Mutating a minibinder against a phage integrase domain

The target was the N-terminal SAM-like domain of a phage integrase from Pseudomonas. Its site was a largely helical surface that combined nonpolar side chains with charged ones, including several lysines.

Target sequence: MSDSLQEIAGYVAEKYLVDVAPTKKPATQKDNVREMKNLMAFFDDPPAPLETIQPLHVRQYLTWCKAAPVRANREKALLSAIWNFARDIGCTALANPCV

The binder was an 83-residue minibinder with three helices.

Starting sequence: GPGGGALSERLRRAAMALLAHQYAEMRRERGRLPQDRRVERLLRRIEALLERPPSDAVFDEFDRLVSEAWDVLDEISEEQEAA

Predicted complex (target, then binder):
Amino acid sequence: MSDSLQEIAGYVAEKYLVDVAPTKKPATQKDNVREMKNLMAFFDDPPAPLETIQPLHVRQYLTWCKAAPVRANREKALLSAIWNFARDIGCTALANPCV
Amino acid sequence: GPGGGALSERLRRAAMALLAHQYAEMRRERGRLPQDRRVERLLRRIEALLERPPSDAVFDEFDRLVSEAWDVLDEISEEQEAA
Repeated sequence: MSDSLQEIAGYVAEKYLVDVAPTKKPATQKDNVREMKNLMAFFDDPPAPLETIQPLHVRQYLTWCKAAPVRANREKALLSAIWNFARDIGCTALANPCV
Repeated sequence: GPGGGALSERLRRAAMALLAHQYAEMRRERGRLPQDRRVERLLRRIEALLERPPSDAVFDEFDRLVSEAWDVLDEISEEQEAA
């Protein structure tokens, strides 16, 4: 059971903003800040292990954001990128819930 | 709160660091271009936001100003290359 700070959604999101986001185009960096705040308000409030995020929760997020579907789908893509990053750095071996 | 929101505070600080990085990129681009009053005004406002404590209000205002600043910088760059 992984309950350390380095394996919760907020921690991985932080590392993504530090290590990955600066390598993106300026417009993407700006969007990532806004998108990350929206994602973490749903998935990391209260802080939660990555393993608690299942495909059904991704679907719940899209339903919750139905008034802004384009934004929500871009946020899902960011969550997918965060998950793949988490796998790349060894924070989880679990399948990406966005696929 | 601070004890219960320690990770959230760390995320907010990381977001501010990323915004500071973007500010630095804008300053580098500005240095390649002719001086422009719109750019100087926007960069001063962005700098002022970076000096404030992280908050949703700061992030929202940053998003607006950054979009406008890059649009103006791109416009000036295109005008310079067309000359």

Every structure and every effect on binding described here came from computation, and none was measured.

In the starting model, L11, A14 and L18 of binder helix 1 lay against a nonpolar stretch of the target that included A13, L17, A21, P22, V33, M36 and M40. Binder R10 paired with target E14, while helix 3 ran past target P26, K30 and K37. Each trial mutated the parent sequence, meaning the best design up to that point, and was compared with it. All mutations were in the binder.

Trial 1. R10H and A15M, both in helix 1, were predicted to be tolerated, leaving binding about the same. H10 still touched target E14 but lacked the arginine's salt bridge. A15 had only grazed target L17 and V33, whereas the longer methionine reached V33, M36 and K37. Elsewhere, binder Q22 lost its hold on target P26, and binder V66 left target K30. Gains and losses may have cancelled, and the parent sequence was kept.

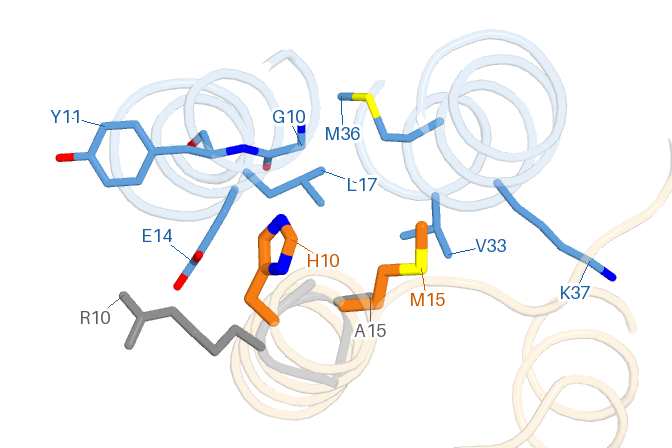
R10H and A15M near target E14, L17, V33, M36 and K37, with old side chains in gray, new ones in orange and target residues in blue. Here and below, any dashes link polar atoms that lie close in one sampled model; the text follows the consensus of the predictions, so the two can differ.

Trial 2. F59T, in helix 3, was predicted to weaken binding. The phenylalanine had rested on target V33 and K37, and a small, polar threonine probably could not cover the same surface. The variant had no reliable pose in which to check this, and it was dropped.

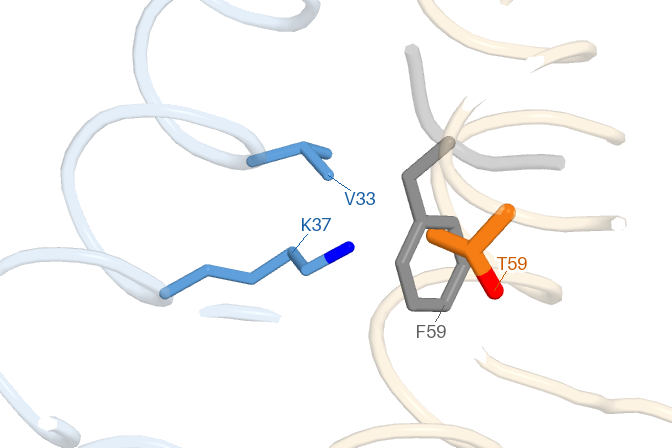
F59T with target V33 and K37.

Trial 3. With D56P, in helix 3, predicted binding was weaker. The aspartate had formed a salt bridge with target K37. Proline has no charge and can also disturb a helical backbone, but the variant could not be placed with confidence, so neither effect could be confirmed. D56 stayed.

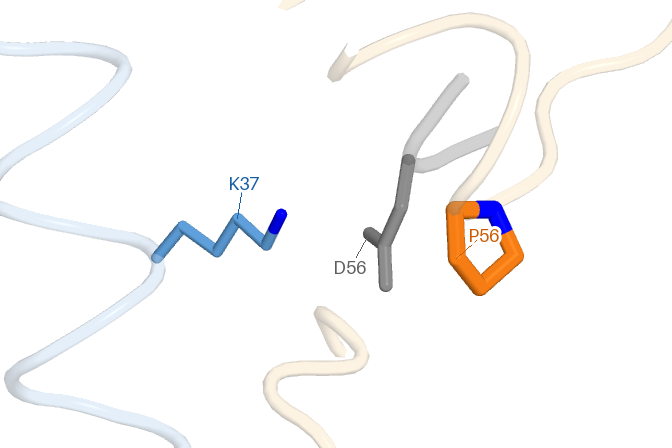
D56P with target K37.

Trial 4. S67I, also in helix 3, came out behind in the prediction. The serine had lain against target K30 and hydrogen-bonded to it. Isoleucine has no hydroxyl and is bulkier close to the backbone, so it may have crowded the lysine. No dependable pose emerged, and the mutation was not kept.

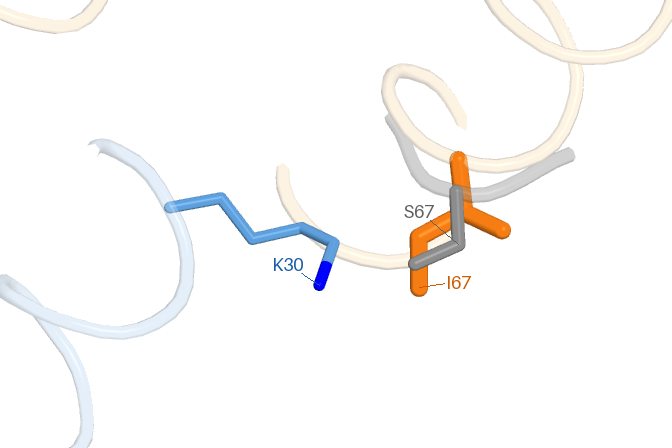
S67I with target K30.

Trial 5. D56W was predicted to destabilize the complex, and its binding mode was uncertain. Tryptophan is far more compatible with a helix than proline, yet it likewise removed the charge that had paired with target K37. Loss of that salt bridge was therefore the simplest explanation for both results at this position. The parent sequence was unchanged.

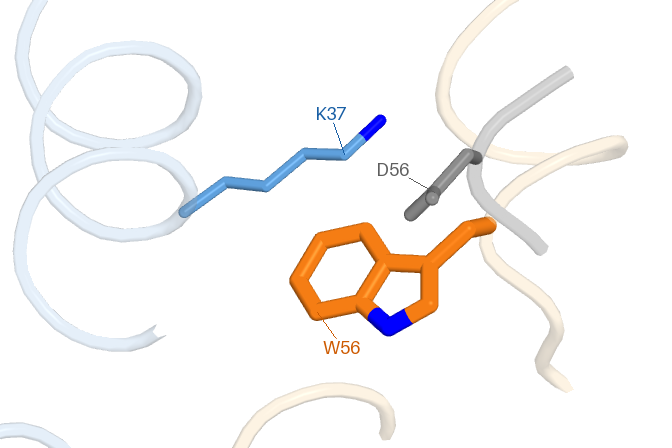
D56W with target K37.

Trial 6. Q22R, in helix 1, was predicted to strengthen binding. The glutamine had touched target P26 and hydrogen-bonded to its backbone. In a shifted pose, the arginine lay along target Q29 and K30, despite sharing the lysine's positive charge. Binder R13 gained a salt bridge with target E14, binder E25 a hydrogen bond to target Q29, and binder L7 traded target G10 for M40. Binder L11 and L18 lost their respective contacts with target A13 and V33. The benefit may have come from the new seating as a whole more than from the arginine's own contacts. Q22R entered the parent sequence.

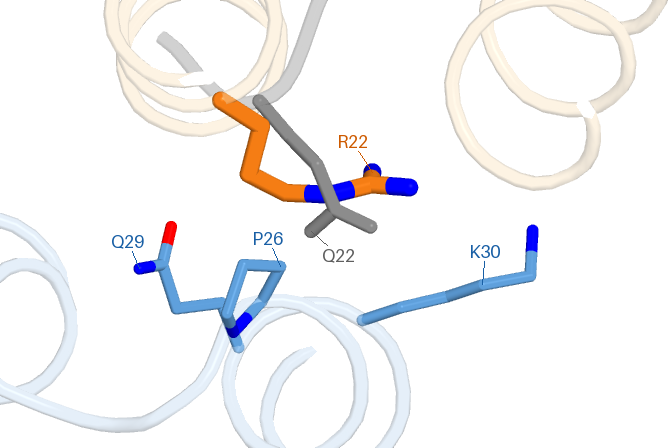
Q22R with target P26, Q29 and K30.

Trial 7. R10K in helix 1 and D63T in helix 3 made predicted binding much weaker. R10 had formed a salt bridge with target E14, and D63 one with target K30. Lysine kept the positive charge with less reach and fewer hydrogen-bond donors, while threonine removed the negative charge altogether. The variant lacked a credible pose, and the two effects could not be separated. Both mutations were discarded.

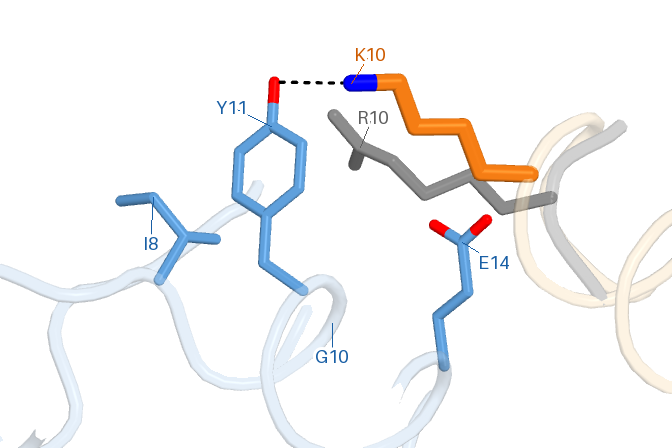
R10K with target I8, G10, Y11 and E14.

Trial 8. A15I in helix 1 and S67A in helix 3 were together predicted to be advantageous. I15 kept the alanine's contact with target V33 and extended to K37, whose side chain offers a hydrocarbon stem for packing. S67 had by then only brushed target K30, and A67 settled against it. Binder L7 moved from target D44 to K37 and binder R22 reached target P26, although the salt bridge from binder R13 to target E14 disappeared. Closer nonpolar packing was a plausible cause, with neither mutation isolated. Both were carried forward.

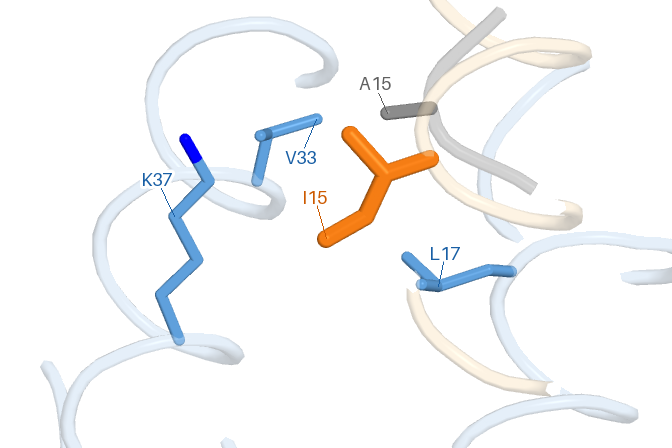
A15I with target L17, V33 and K37.

Trial 9. L19F in helix 1 and W70Y in helix 3 were predicted to be severely damaging. Neither leucine nor phenylalanine at position 19 touched the target consistently. W70 had packed against target P26, as aromatic rings often do with proline, but Y70 found no lasting partner. Binder R22 also left target Q29 and K30, and binder E25 lost its hydrogen bond to Q29. A new contact between binder R10 and target Y11 apparently did little to compensate, and the pair was rejected.

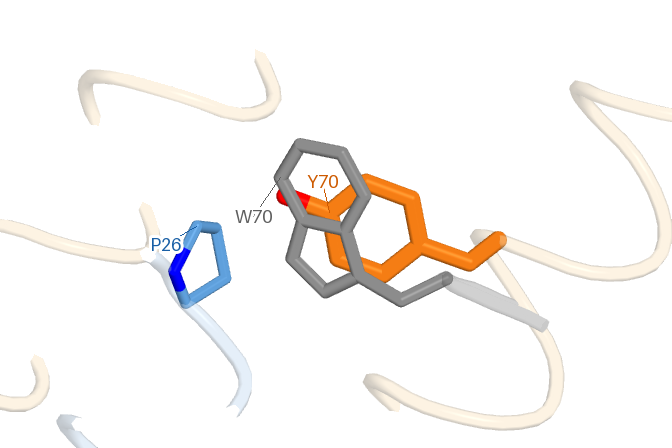
W70Y with target P26.

Trial 10. W70Y and S77Q, both in helix 3, came out far behind in the prediction. The tyrosine again failed to replace the tryptophan's contact with target P26, and position 77 made no stable contact before or after. The pose shifted, separating binder L7, R22 and E25 from target K37, K30 and Q29, respectively. The disengaged tyrosine was common to this trial and the previous one, which made it a suspect, though it had not been tested alone. The parent sequence was retained.

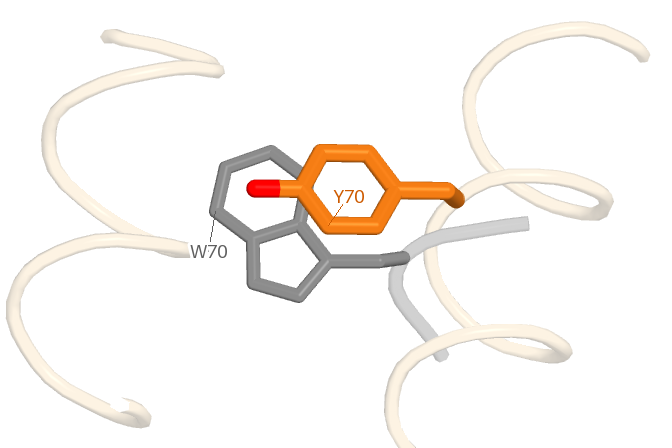
W70Y with the old binder laid onto the new pose and no target residue near enough to be drawn.

Trial 11. L7N in the N-terminal loop and R10L in helix 1 were predicted to weaken binding greatly. The first put a polar amide where leucine had packed against target K37. The second put a hydrocarbon where arginine had paired with target E14. Either mismatch could have mattered, but there was no trustworthy pose to inspect. Neither mutation was kept.

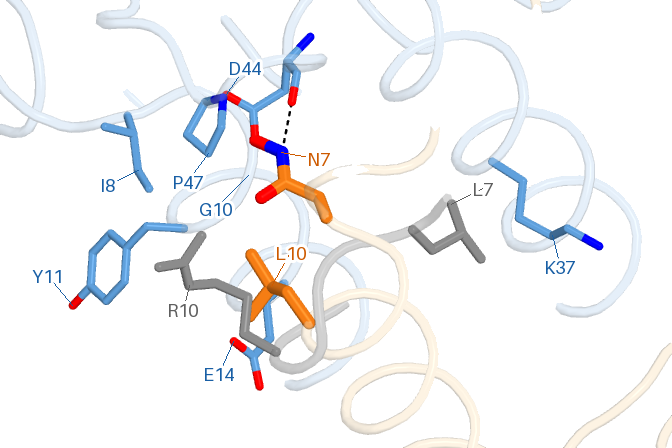
L7N and R10L with target residues including E14, K37 and D44.

Trial 12. D74I, in helix 3, was predicted to destabilize the complex severely. The aspartate had made no persistent contact with the target, and the variant could not be positioned reliably, so the contacts did not explain the result. The parent sequence stayed as it was.

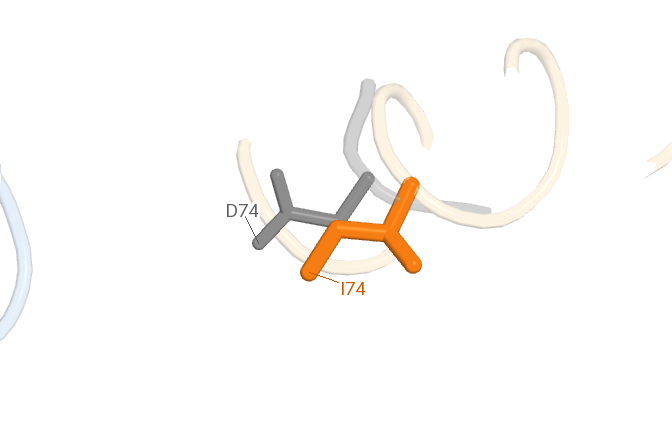
D74I, with the variant laid onto the earlier design's pose and no target residue close enough to show.

Trial 13. With E47R in helix 2 and W70Y in helix 3, predicted binding was stronger. The pose shifted, and where the tryptophan had touched target P26, the tyrosine lay against P26, Q29 and K30 and hydrogen-bonded to Q29. More of helix 3 engaged: binder D71 formed a salt bridge with target K30, binder L73 met target P26, and binder D63 met target K37. Helix 1 gave up some contacts, including that of I15 with target K37. Position 47 had no steady contact with either side chain, so any influence of its charge reversal was presumably indirect. Set beside trials 9 and 10, the result suggested that tyrosine suited this site only when the pose brought it against the target. Both mutations joined the parent sequence.

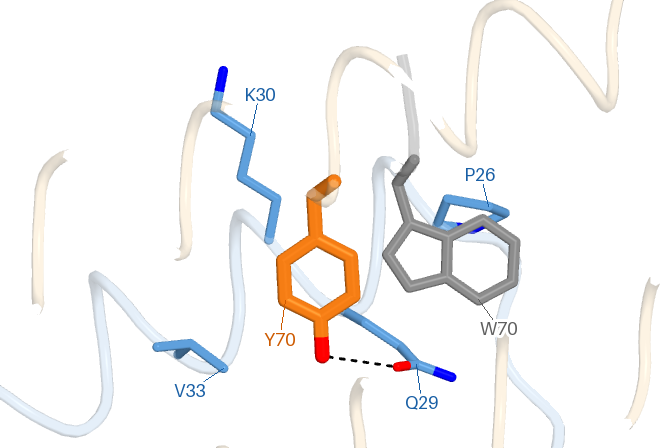
W70Y with target P26, Q29, K30 and V33, the old binder laid onto the new pose.

Trial 14. P2N and G5L, in the N-terminal loop, came out far behind in the prediction. P2 had skimmed target W64, and N2 had no regular partner. G5 had been marginally in touch with target K37 and A41, and L5 was just as marginal at D45. Binder D63 also stopped packing against target K37. These small changes did not readily account for so large a loss, though replacing proline and glycine could have altered the loop's shape. The pair was dropped.

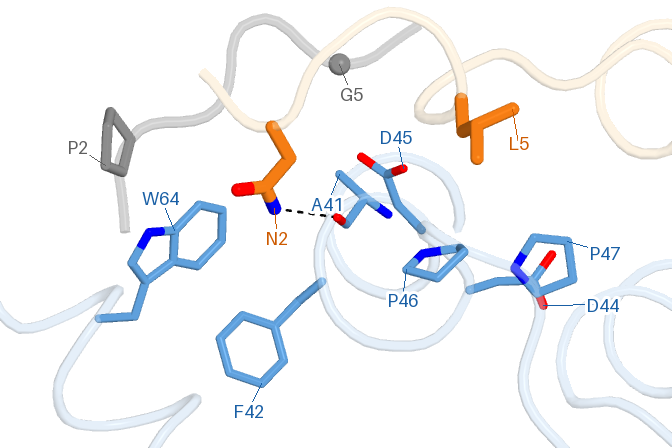
P2N and G5L with target residues including A41, D45 and W64, the old binder laid onto the new pose.

Trial 15. R10E and L11E, in helix 1, were predicted to be highly damaging. R10 had paired with target E14, and L11 had packed against target A13, E14 and M40. In that arrangement, the glutamates would have faced a like charge and put a carboxylate on a partly nonpolar patch. This remained an inference, because no convincing pose was found. The parent sequence was kept.

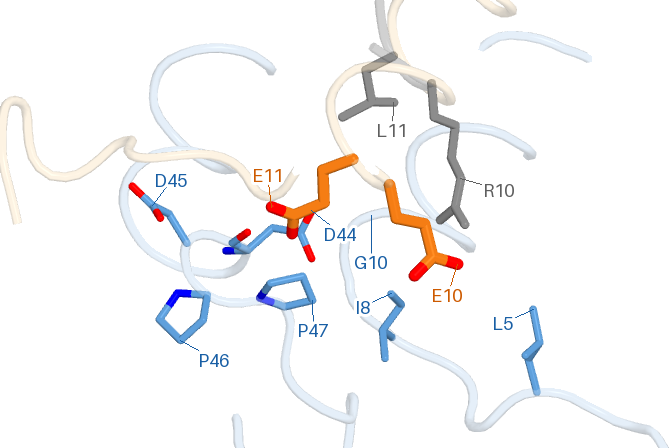
L11E and R10E, with the variant laid onto the earlier design's pose and target residues including I8, G10, D44 and D45.

Trial 16. L18F, in helix 1, made predicted binding much weaker. The phenylalanine kept the leucine's contacts with target A21, P22 and Q29 and added L17, N32 and V33. The pose shifted, however. Although binder A14 and H21 gained contacts, binder L7 lost target M40, D63 lost target K37, and Y70 lost target P26. The larger ring seemed to improve its own packing at the expense of the fit elsewhere, and L18 was retained.

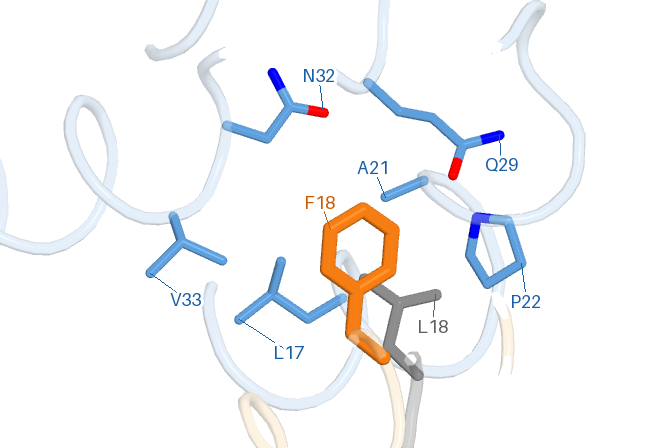
L18F with target L17, A21, P22, Q29, N32 and V33.

Trial 17. E81Y, near the end of helix 3, was predicted to be tolerated, with no clear change in binding. The glutamate had scarcely reached target K25, and the tyrosine made no consistent contact. The position appeared to lie outside the working interface, and the mutation was not adopted.

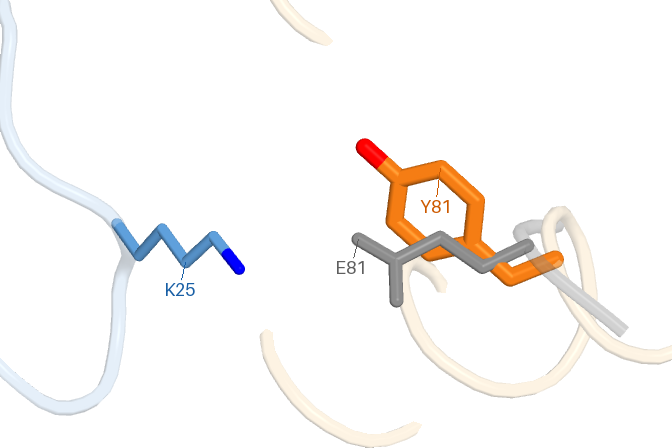
E81Y with target K25.

Trial 18. D74I, now made alongside E47R and W70Y, was predicted to stabilize the complex. In this parent sequence the aspartate sat at the edge of target P26 and A27, and the isoleucine packed against both, a good match for their nonpolar side chains. The same mutation had been predicted to be very damaging in trial 12, when position 74 had no steady partner. The pose adopted in trial 13 had probably brought this surface within reach. D74I was kept.

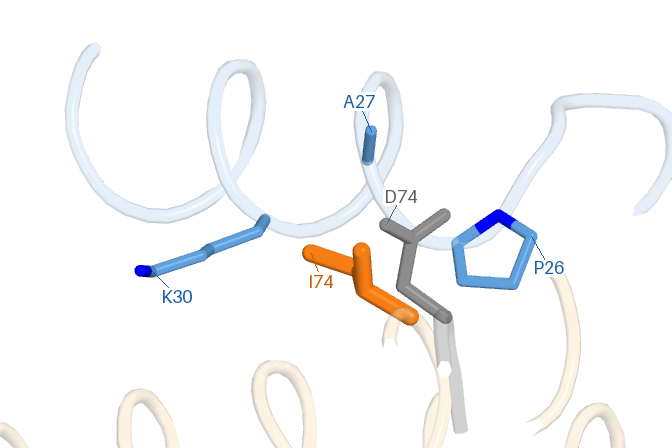
D74I with target P26, A27 and K30.

The best design overall came from trial 18 and carried A15I, Q22R, E47R, S67A, W70Y and D74I. Its predicted binding was far stronger than that of the starting sequence, and its interface was modelled with confidence.

Final sequence: GPGGGALSERLRRAIMALLAHRYAEMRRERGRLPQDRRVERLLRRIRALLERPPSDAVFDEFDRLVAEAYDVLIEISEEQEAA

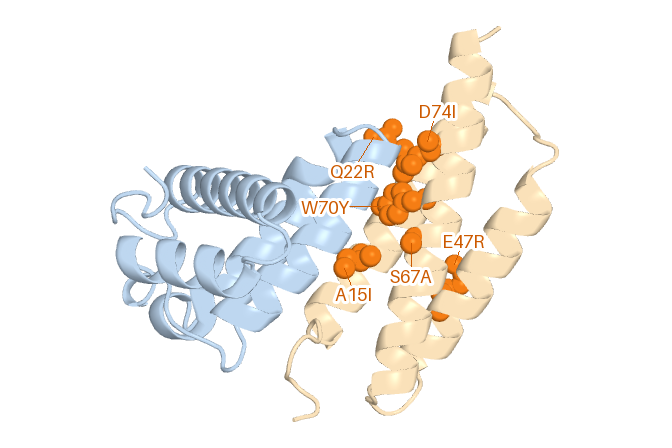
The whole final complex, with the target in pale blue, the binder in pale orange and the side chains that differ from the start as orange spheres.

For this target, the predictions favored a nonpolar face on binder helix 1 and the loop before it. L7 and L11 covered the region around target M40, A14 met target L17, and I15 met target V33. At position 18, against target A21, P22 and Q29, leucine was preferred to the larger phenylalanine. Around target P26, the favored binder residues were R22, which hydrogen-bonded to the backbone of target K24, and a nonpolar cluster of Y70, L73 and I74, with the tyrosine also hydrogen-bonding to target Q29. Y70 and I74 were predicted to help only in designs that seated them against the target, and Y70 only when it came with E47R.

Complementary charges flanked this packing, with binder R10 opposite target E14, binder D63 opposite target K37 and binder D71 opposite target K30. The predictions generally disfavored removing such pairs, although histidine at position 10 was tolerated alongside A15M. They also argued against polar or acidic replacements for binder L7 and L11 and against reshaping the N-terminal loop, with the caveat that these mutations were tried only in pairs. In the starting pose, they favored keeping binder D56 and F59 near target K37, and a small side chain over isoleucine at binder position 67, beside target K30.